The target is a YgiT-type zinc finger domain-containing protein from Clostridia.

Target sequence: MNDRCFKCGGKLEKKETRIEKWVNDKLIVIEHVPVFECVECGERYFDADTSLKLDEYFYEKKPVKTIEVPVFEYKES

Starting nanobody, numbered sequentially along the chain: QVQLVESGGGLVQAGGSLRLSCAASGRTLNDYAIGWFRQAQGKEREFVATINWSDGSTYYTNSVKGRFTISRDDATNTVYLQMNSLKPEDTAIYYCAAARVFYDSSGYPILSHMYWGQGTQVTVSS

In silico complex, binder last:
């Protein structure tokens, strides 16, 4: 991974984030995803390896757990 | 995977206009942001403009707002940069760039590694 920001040239710092995406009517959550953040402007990047692995989680791998999500329907009665 | 081919650069007098084109191929662009960077001689590459393919939203660096317009053509997978009211300080090599966009749980964008075109020279004479 280049250690410089493409937008401003600032130094990149490694952090972690959580990714959520709807895939085929299921909400997929991926925790502890490595991300590189510019200390100057805050722009964030995935390296190529991370980008490829995210597709595996979205479309191929089985989850380690599931969580319950409450769903409401708005009504004006 | 994504291939980018720029065209439309050239020599123009100050106050003139040019339109740059970037043809993208190799994949469906639905999750991509595509845009332009430039590098003047002796300076670092700087961001110019971007368009998010999914919703058409655009963003510009301050020095080009009101003068440059980025747009897209879905039928040809092409991004355009219309450059009006050109100034000598706009002289640079202009690069098309593309990155896949992911979003964190708060909805903020995260960019993949960048694909780059070969660049096209824009020279603005005084």
């Amino acid at each position: 991974m280049n250690d410089r920001c493409f937008k401003c040239g600032g130094k990149l710092e490694k952090k972690e984030t959580r990714i959520e995406k709807w895939v085929n009517d299921k909400l997929i959550v991926i925790e502890h995803v490595p991300v590189f953040e510019c200390v100057e402007c805050g722009e964030r990047y995935f390296d190529a390896d991370t980008s490829l692995k995210l597709d595996e989680y979205f479309y191929e791998k089985k989850p380690v757990k599931t969580i319950e999500v409450p769903v409401f329907e708005y009504k004006e009665s | 995977q994504v291939q980018l081919v720029e065209s439309g650069g050239g020599l123009v007098q100050a106050g003139g206009s040019l339109r740059l084109s970037c043809a993208a191929s190799g994949r469906t662009l639905n999750d991509y942001a595509i845009g332009w960077f430039r590098q003047a001689q002796g300076k670092e590459r700087e961001f110019v403009a971007t368009i998010n393919w999914s919703d058409g939203s655009t963003y510009y660096t301050n020095s080009v707002k009101g003068r440059f317009t980025i747009s897209r053509d879905d039928a040809t997978n092409t991004v355009y940069l219309q450059m009006n009211s050109l100034k000598p300080e706009d002289t640079a090599i202009y690069y098309c760039a593309a990155a896949r966009v992911f979003y964190d749980s708060s909805g903020y964008p995260i960019l993949s590694h960048m694909y780059w075109g070969q660049g096209t020279q824009v020279t603005v004479s005084s």

All structures and outcomes here were computed, and none was measured.

## Mutant 1: Tyr59→Asp

The binder's Tyr59, in CDR2, rested against the target's Lys7. For Tyr59→Asp, the model predicted improved binding. The aspartate formed a salt bridge with Lys7, suggesting that this lysine prefers an opposite charge to an aromatic ring. The mutant became the parent sequence, the baseline for further mutations.

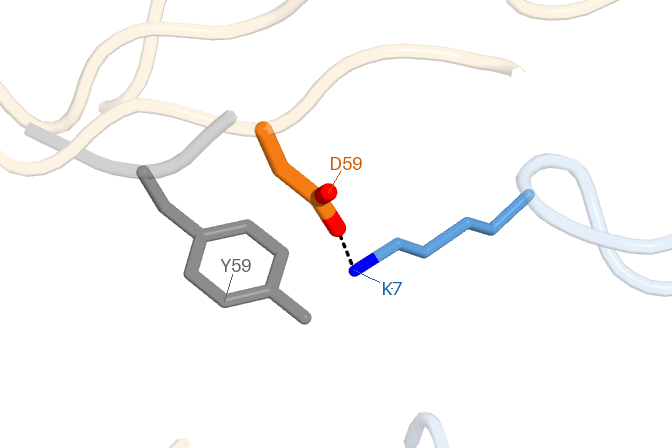
Tyr59→Asp beside the target's Lys7, with the old side chain gray, the new one orange and target residues blue. The close-ups each come from a single predicted structure, whose polar contacts are dashed; a bond that most other predictions lack is treated as absent in the text.

## Mutant 2: Asp104→Tyr

Asp104, in CDR3, formed a salt bridge with the target's Arg44. Benchmarked against the parent sequence, Asp104→Tyr ranked far lower for predicted binding and was dropped. Its pose was too uncertain to read contacts from, though losing the charge pair is a plausible cause.

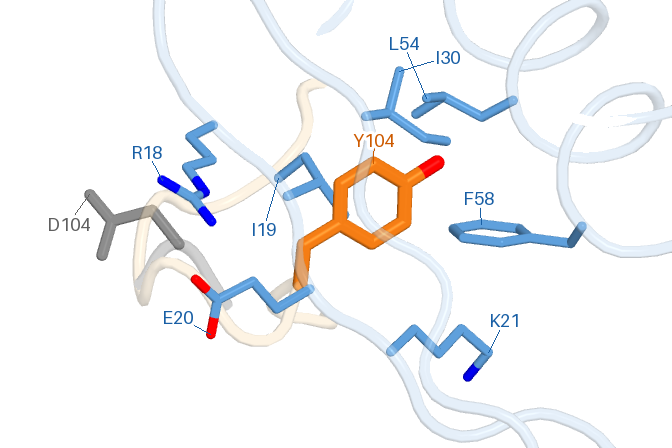
Asp104→Tyr laid onto the parent's pose, with target residues including Arg18, Ile19, Glu20 and Lys21.

## Mutant 3: Tyr108→Glu

Tyr108, also in CDR3, only grazed the target's Arg44. Next to the parent sequence, Tyr108→Glu was predicted to bind better, and it became the new parent.

Glu108 made a backbone hydrogen bond to Arg44. The binder's Phe102 gained contact with the target's Ser51, while His113 lost a backbone hydrogen bond to that serine. No new salt bridge appeared, and these small shifts leave the gain without a clear explanation.

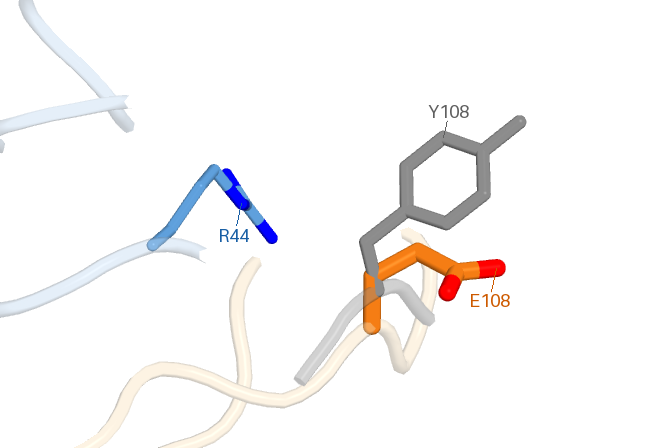
Tyr108→Glu beside the target's Arg44.

## Mutant 4: Glu108→Lys and His113→Leu

Glu108 had its backbone bond to the target's Arg44, while His113, further along CDR3, shared a backbone hydrogen bond with the target's Phe46 and leaned on Ala48. With Glu108→Lys and His113→Leu together, predicted binding went up, and both entered the parent sequence.

Lys108 hardly reached Arg44. Leu113 settled against the target's Phe6, which the binder's Met114 and Trp116 no longer touched. Leucine is a natural partner for an aromatic ring, but neither mutation can be credited alone.

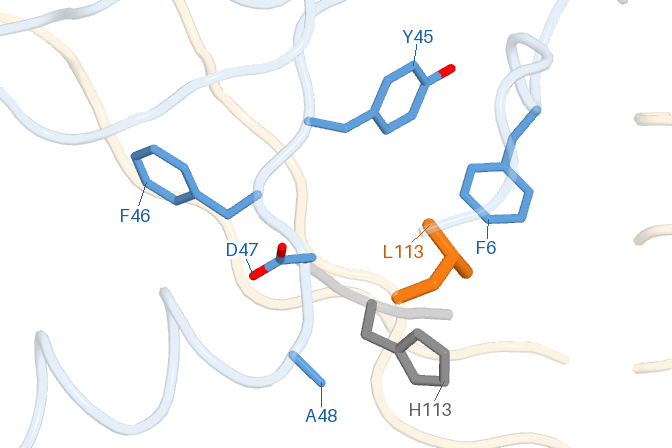
His113→Leu among the target's Phe6, Tyr45, Phe46, Asp47 and Ala48.

## Mutant 5: Met114→Asn

Met114, in CDR3, now only brushed the target's Ser51. The model gave essentially unaltered binding for Met114→Asn, so the parent stayed. Asparagine lightly touched Ala48 and Ser51, and the binder's Trp116 returned to the target's Phe6. Position 114 seemed to contribute little.

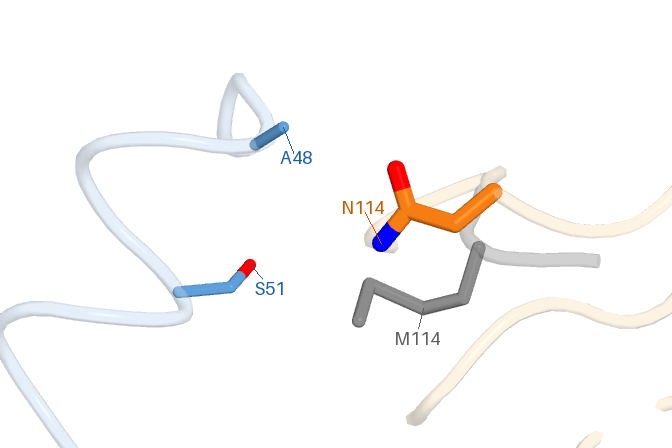
Met114→Asn near the target's Ala48 and Ser51.

## Mutant 6: Arg100→Ser and Tyr103→Phe

In CDR3, Arg100 formed a salt bridge with the target's Asp55, and Tyr103 skimmed Ile19 and Glu20. Against the parent sequence, Arg100→Ser with Tyr103→Phe ranked far lower for predicted binding, and neither was kept.

Ser100 found no stable contact, while Phe103 sat as loosely as the tyrosine had. The missing salt bridge is the likelier cause, although the pair does not isolate it.

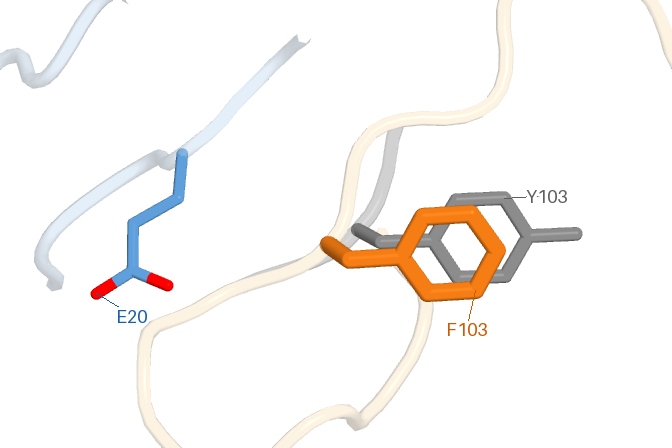
Tyr103→Phe near the target's Glu20.

## Mutant 7: Ile110→Pro

Ile110, in CDR3, nestled against the target's Val35, Arg44, Tyr45 and Phe46. Ile110→Pro was predicted to bind far worse than the parent sequence and was discarded.

Proline lost contact with the target's Tyr45, as did the neighboring Leu111. New backbone hydrogen bonds elsewhere in the loop did not compensate. Proline's short, rigid ring probably filled this patch less well and constrained the backbone beside it.

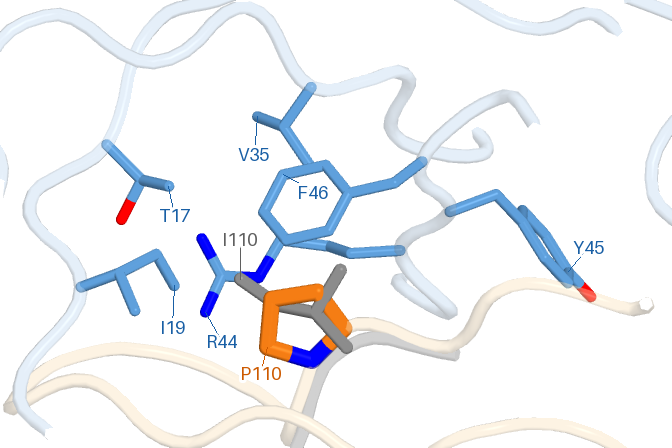
Ile110→Pro among target residues including Val35, Arg44, Tyr45 and Phe46.

## Mutant 8: Ser105→Asp

Ser105, in CDR3, shared a backbone hydrogen bond with the target's Arg18 and lay against Arg18 and Glu20. With Ser105→Asp, predicted binding stayed about level, and the parent was retained. Aspartate kept those contacts, though its charge sat near the similarly negative Glu20. The backbone bond may matter more here than the side chain.

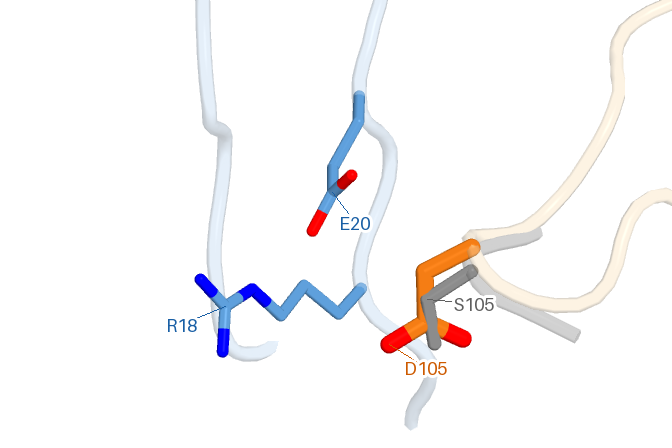
Ser105→Asp beside the target's Arg18 and Glu20.

## Mutant 9: Leu111→Met

Leu111, in CDR3, made backbone hydrogen bonds with the target's Arg44 and Phe46, with its side chain on Tyr45. The model indicated little change in binding for Leu111→Met, so leucine stayed. Methionine preserved all these contacts, as might be expected of a similarly sized hydrophobic residue.

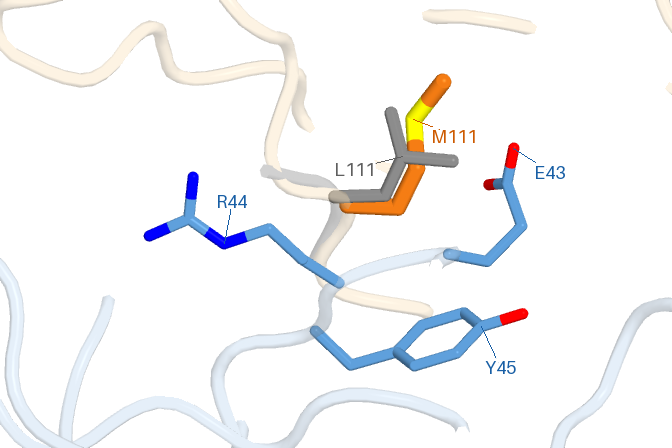
Leu111→Met beside the target's Glu43, Arg44 and Tyr45.

## Mutant 10: Leu111→Phe and Ser112→Glu

Next to Leu111 and its grip on the target's Arg44, Tyr45 and Phe46, the binder's Ser112 hydrogen-bonded to the target's Ser51 and Phe46 backbone. Leu111→Phe with Ser112→Glu ranked about equally with the parent sequence for predicted binding and was not adopted.

Phe111 kept leucine's contacts and also reached Glu43. Glu112 gave up the bond to Phe46 but held the one to Ser51, lying along Phe46, Asp47 and Ala48. Gains and losses may have balanced.

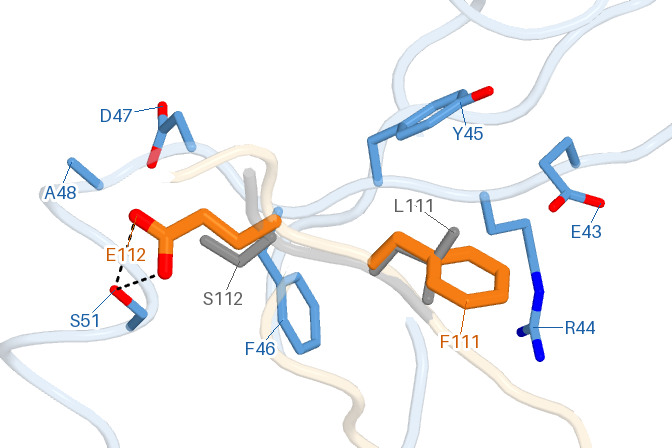
Leu111→Phe and Ser112→Glu beside the target's Glu43 through Ala48 and Ser51.

## Mutant 11: Arg100→Ser and Pro109→Arg

Arg100 paired with the target's Asp55, while Pro109, also in CDR3, had only slight contact with Arg44. Arg100→Ser with Pro109→Arg was predicted to bind worse than the parent sequence, and both were dropped.

Arg109 gained a salt bridge with the target's Glu43, but Ser100 again lacked a lasting contact, and Leu113 left the target's Phe6. Both mutants carrying Ser100 fell behind, which points to the Asp55 bridge without proving its role.

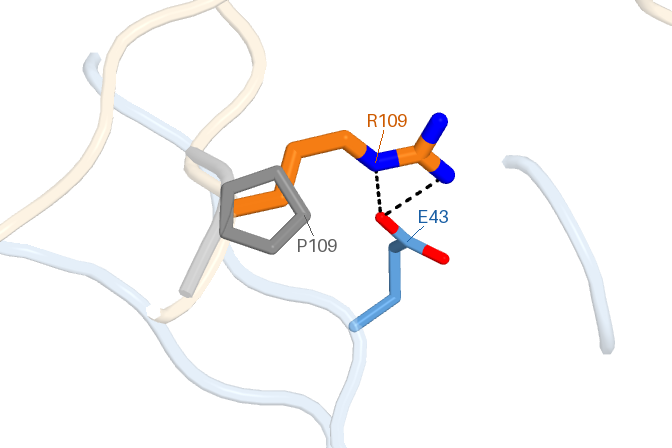
Pro109→Arg beside the target's Glu43.

## Mutant 12: Asp104→Trp

Asp104 still held its salt bridge with the target's Arg44. With Asp104→Trp, predicted binding went down sharply, so aspartate stayed. Tryptophan lay against Arg44, but a bulky neutral ring apparently could not replace a small negative charge.

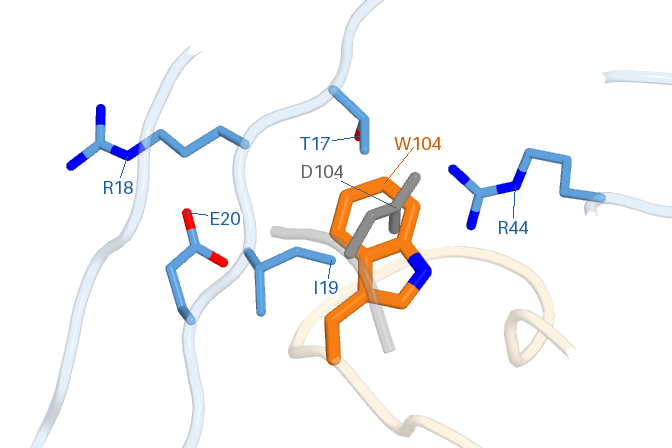
Asp104→Trp with the target's Thr17 through Glu20 and Arg44.

## Mutant 13: Lys108→Gly

Lys108 made only glancing contact with the target's Arg44. The model predicted nearly unaltered binding for Lys108→Gly, and the parent stood.

Glycine restored the backbone hydrogen bond to Arg44, to no evident benefit. The lysine side chain therefore looked dispensable, hinting that Leu113 mattered more in mutant 4.

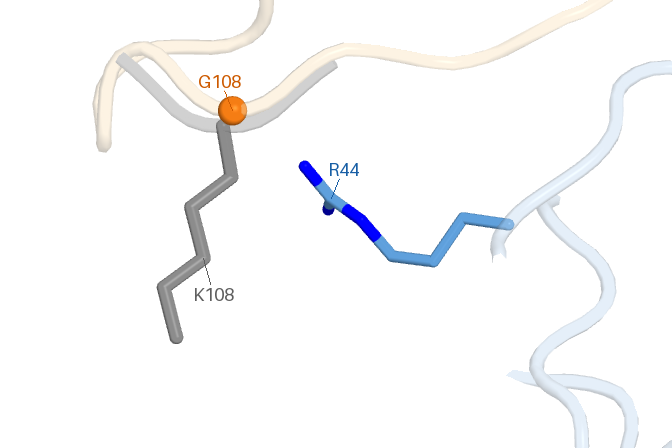
Lys108→Gly beside the target's Arg44.

## Mutant 14: Ser112→Leu

Ser112 hydrogen-bonded to the target's Ser51 and Phe46 backbone. Compared with the parent sequence, Ser112→Leu ranked lower for predicted binding and was set aside.

Leucine touched both residues but bonded to neither, and the binder's Phe102 lost contact with Ser51. Since the larger glutamate had kept the Ser51 bond and been tolerated alongside Phe111, polarity probably mattered more than size.

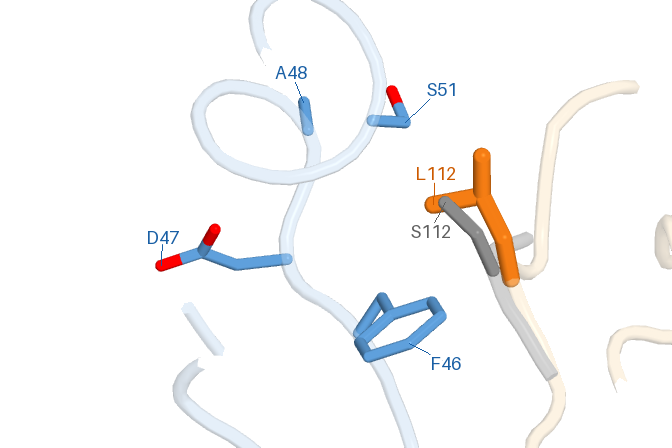
Ser112→Leu beside the target's Phe46, Asp47, Ala48 and Ser51.

## Mutant 15: Tyr103→Lys

Tyr103 lay at the fringe of the target's Ile19 and Glu20. Tyr103→Lys was predicted to bind about as well as the parent sequence, which was kept. Lysine only grazed Ile19. Tolerance of so different a residue further suggests that Arg100→Ser drove the drop in mutant 6.

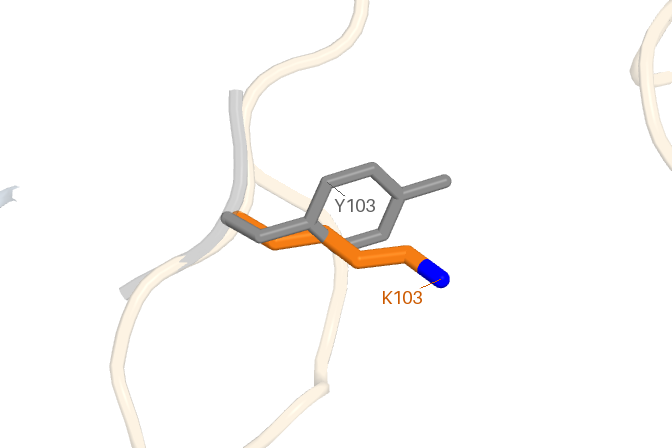
Tyr103→Lys, with no target residue close enough to be drawn.

## Mutant 16: Asp59→Glu

Asp59 formed a salt bridge with the target's Lys7, close to the negatively charged Glu43. With Asp59→Glu, predicted binding held roughly steady, and aspartate remained. Glutamate reproduced the arrangement, so charge seemed more important than side-chain length.

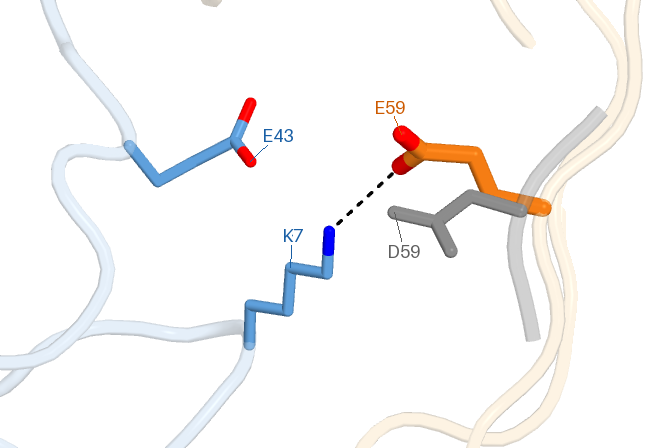
Asp59→Glu with the target's Lys7 and Glu43.

## Mutant 17: Phe102→Tyr

Phe102, in CDR3, sat against the target's Phe46 and the helical residues Ser51, Leu54 and Phe58. For Phe102→Tyr, the model showed about the same binding, leaving the parent in place. Tyrosine retained only Phe46 and Leu54, suggesting that ring contact with these two may be enough.

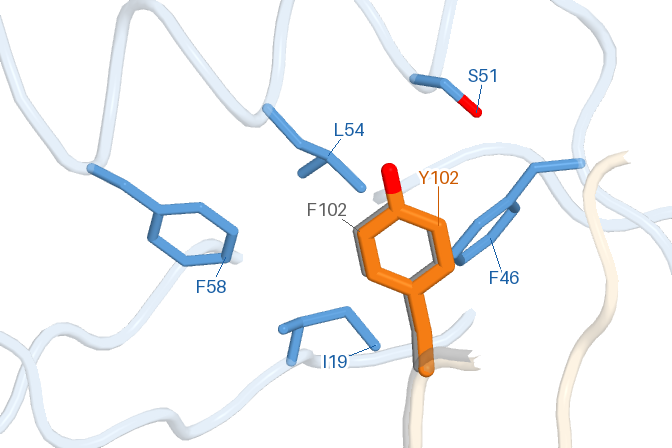
Phe102→Tyr among the target's Ile19, Phe46, Ser51, Leu54 and Phe58.

## Mutant 18: Asp104→Tyr

Asp104→Tyr was tried again, now in a parent carrying Lys108 and Leu113, where Asp104 still paired with the target's Arg44. The mutant ranked far below the parent sequence for predicted binding and was dropped.

This time tyrosine could be placed, touching the target's Ile19 and Arg44 and hydrogen-bonding to the arginine. Even that bond apparently could not stand in for the salt bridge.

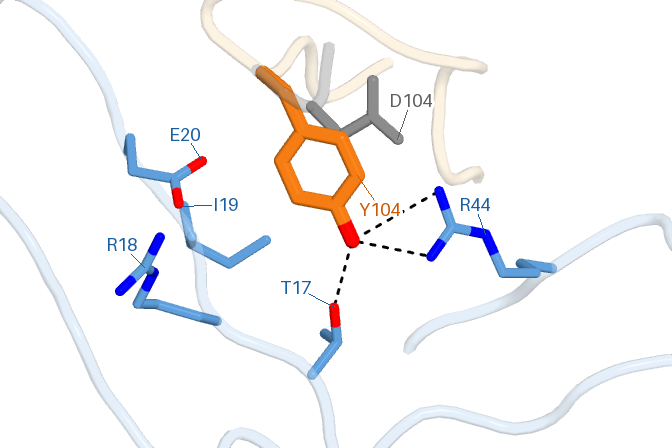
Asp104→Tyr with the parent laid onto the mutant's pose, beside the target's Thr17 through Glu20 and Arg44.

## What the predictions favor

The best design overall was mutant 4, which differed from the start by Tyr59→Asp, Tyr108→Lys and His113→Leu. Its predicted binding was far better than the starting nanobody's, and its interface was modelled with confidence.

Final sequence: QVQLVESGGGLVQAGGSLRLSCAASGRTLNDYAIGWFRQAQGKEREFVATINWSDGSTDYTNSVKGRFTISRDDATNTVYLQMNSLKPEDTAIYYCAAARVFYDSSGKPILSLMYWGQGTQVTVSS

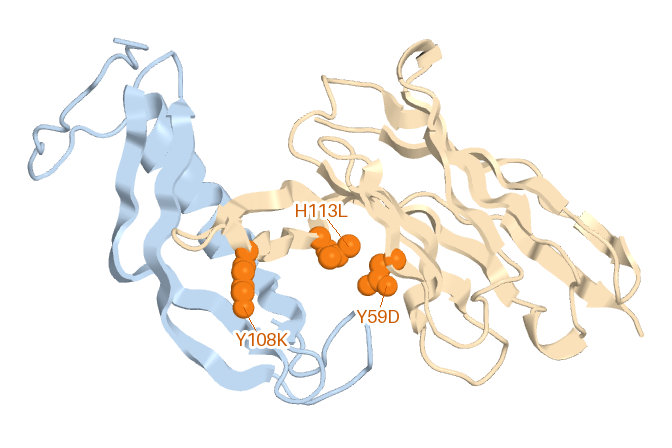
The final complex, with the target pale blue, the binder pale orange and side chains that differ from the start as orange spheres.

The predictions favor three charge pairs: binder Asp104 with target Arg44, Asp or Glu at binder position 59 with target Lys7, and probably binder Arg100 with target Asp55.

They also favor hydrophobic cover from the binder: Ile110 on the target's Val35, Tyr45 and Phe46, Phe or Tyr at 102 against Phe46 and Leu54, and Leu, Met or possibly Phe at 111 on Tyr45. Leu113 and the framework's Phe37 met the target's Phe6, and the framework's Phe47 met Lys7. Binder positions 105 and 111 supplied backbone hydrogen bonds, and 112 appears to need a side chain that can hydrogen-bond to the target's Ser51.

Binder positions 103, 105, 108 and 114 left some room for variation. The predictions argue against bulky aromatics at 104, proline at 110, leucine at 112 and, less directly, giving up the arginine at 100.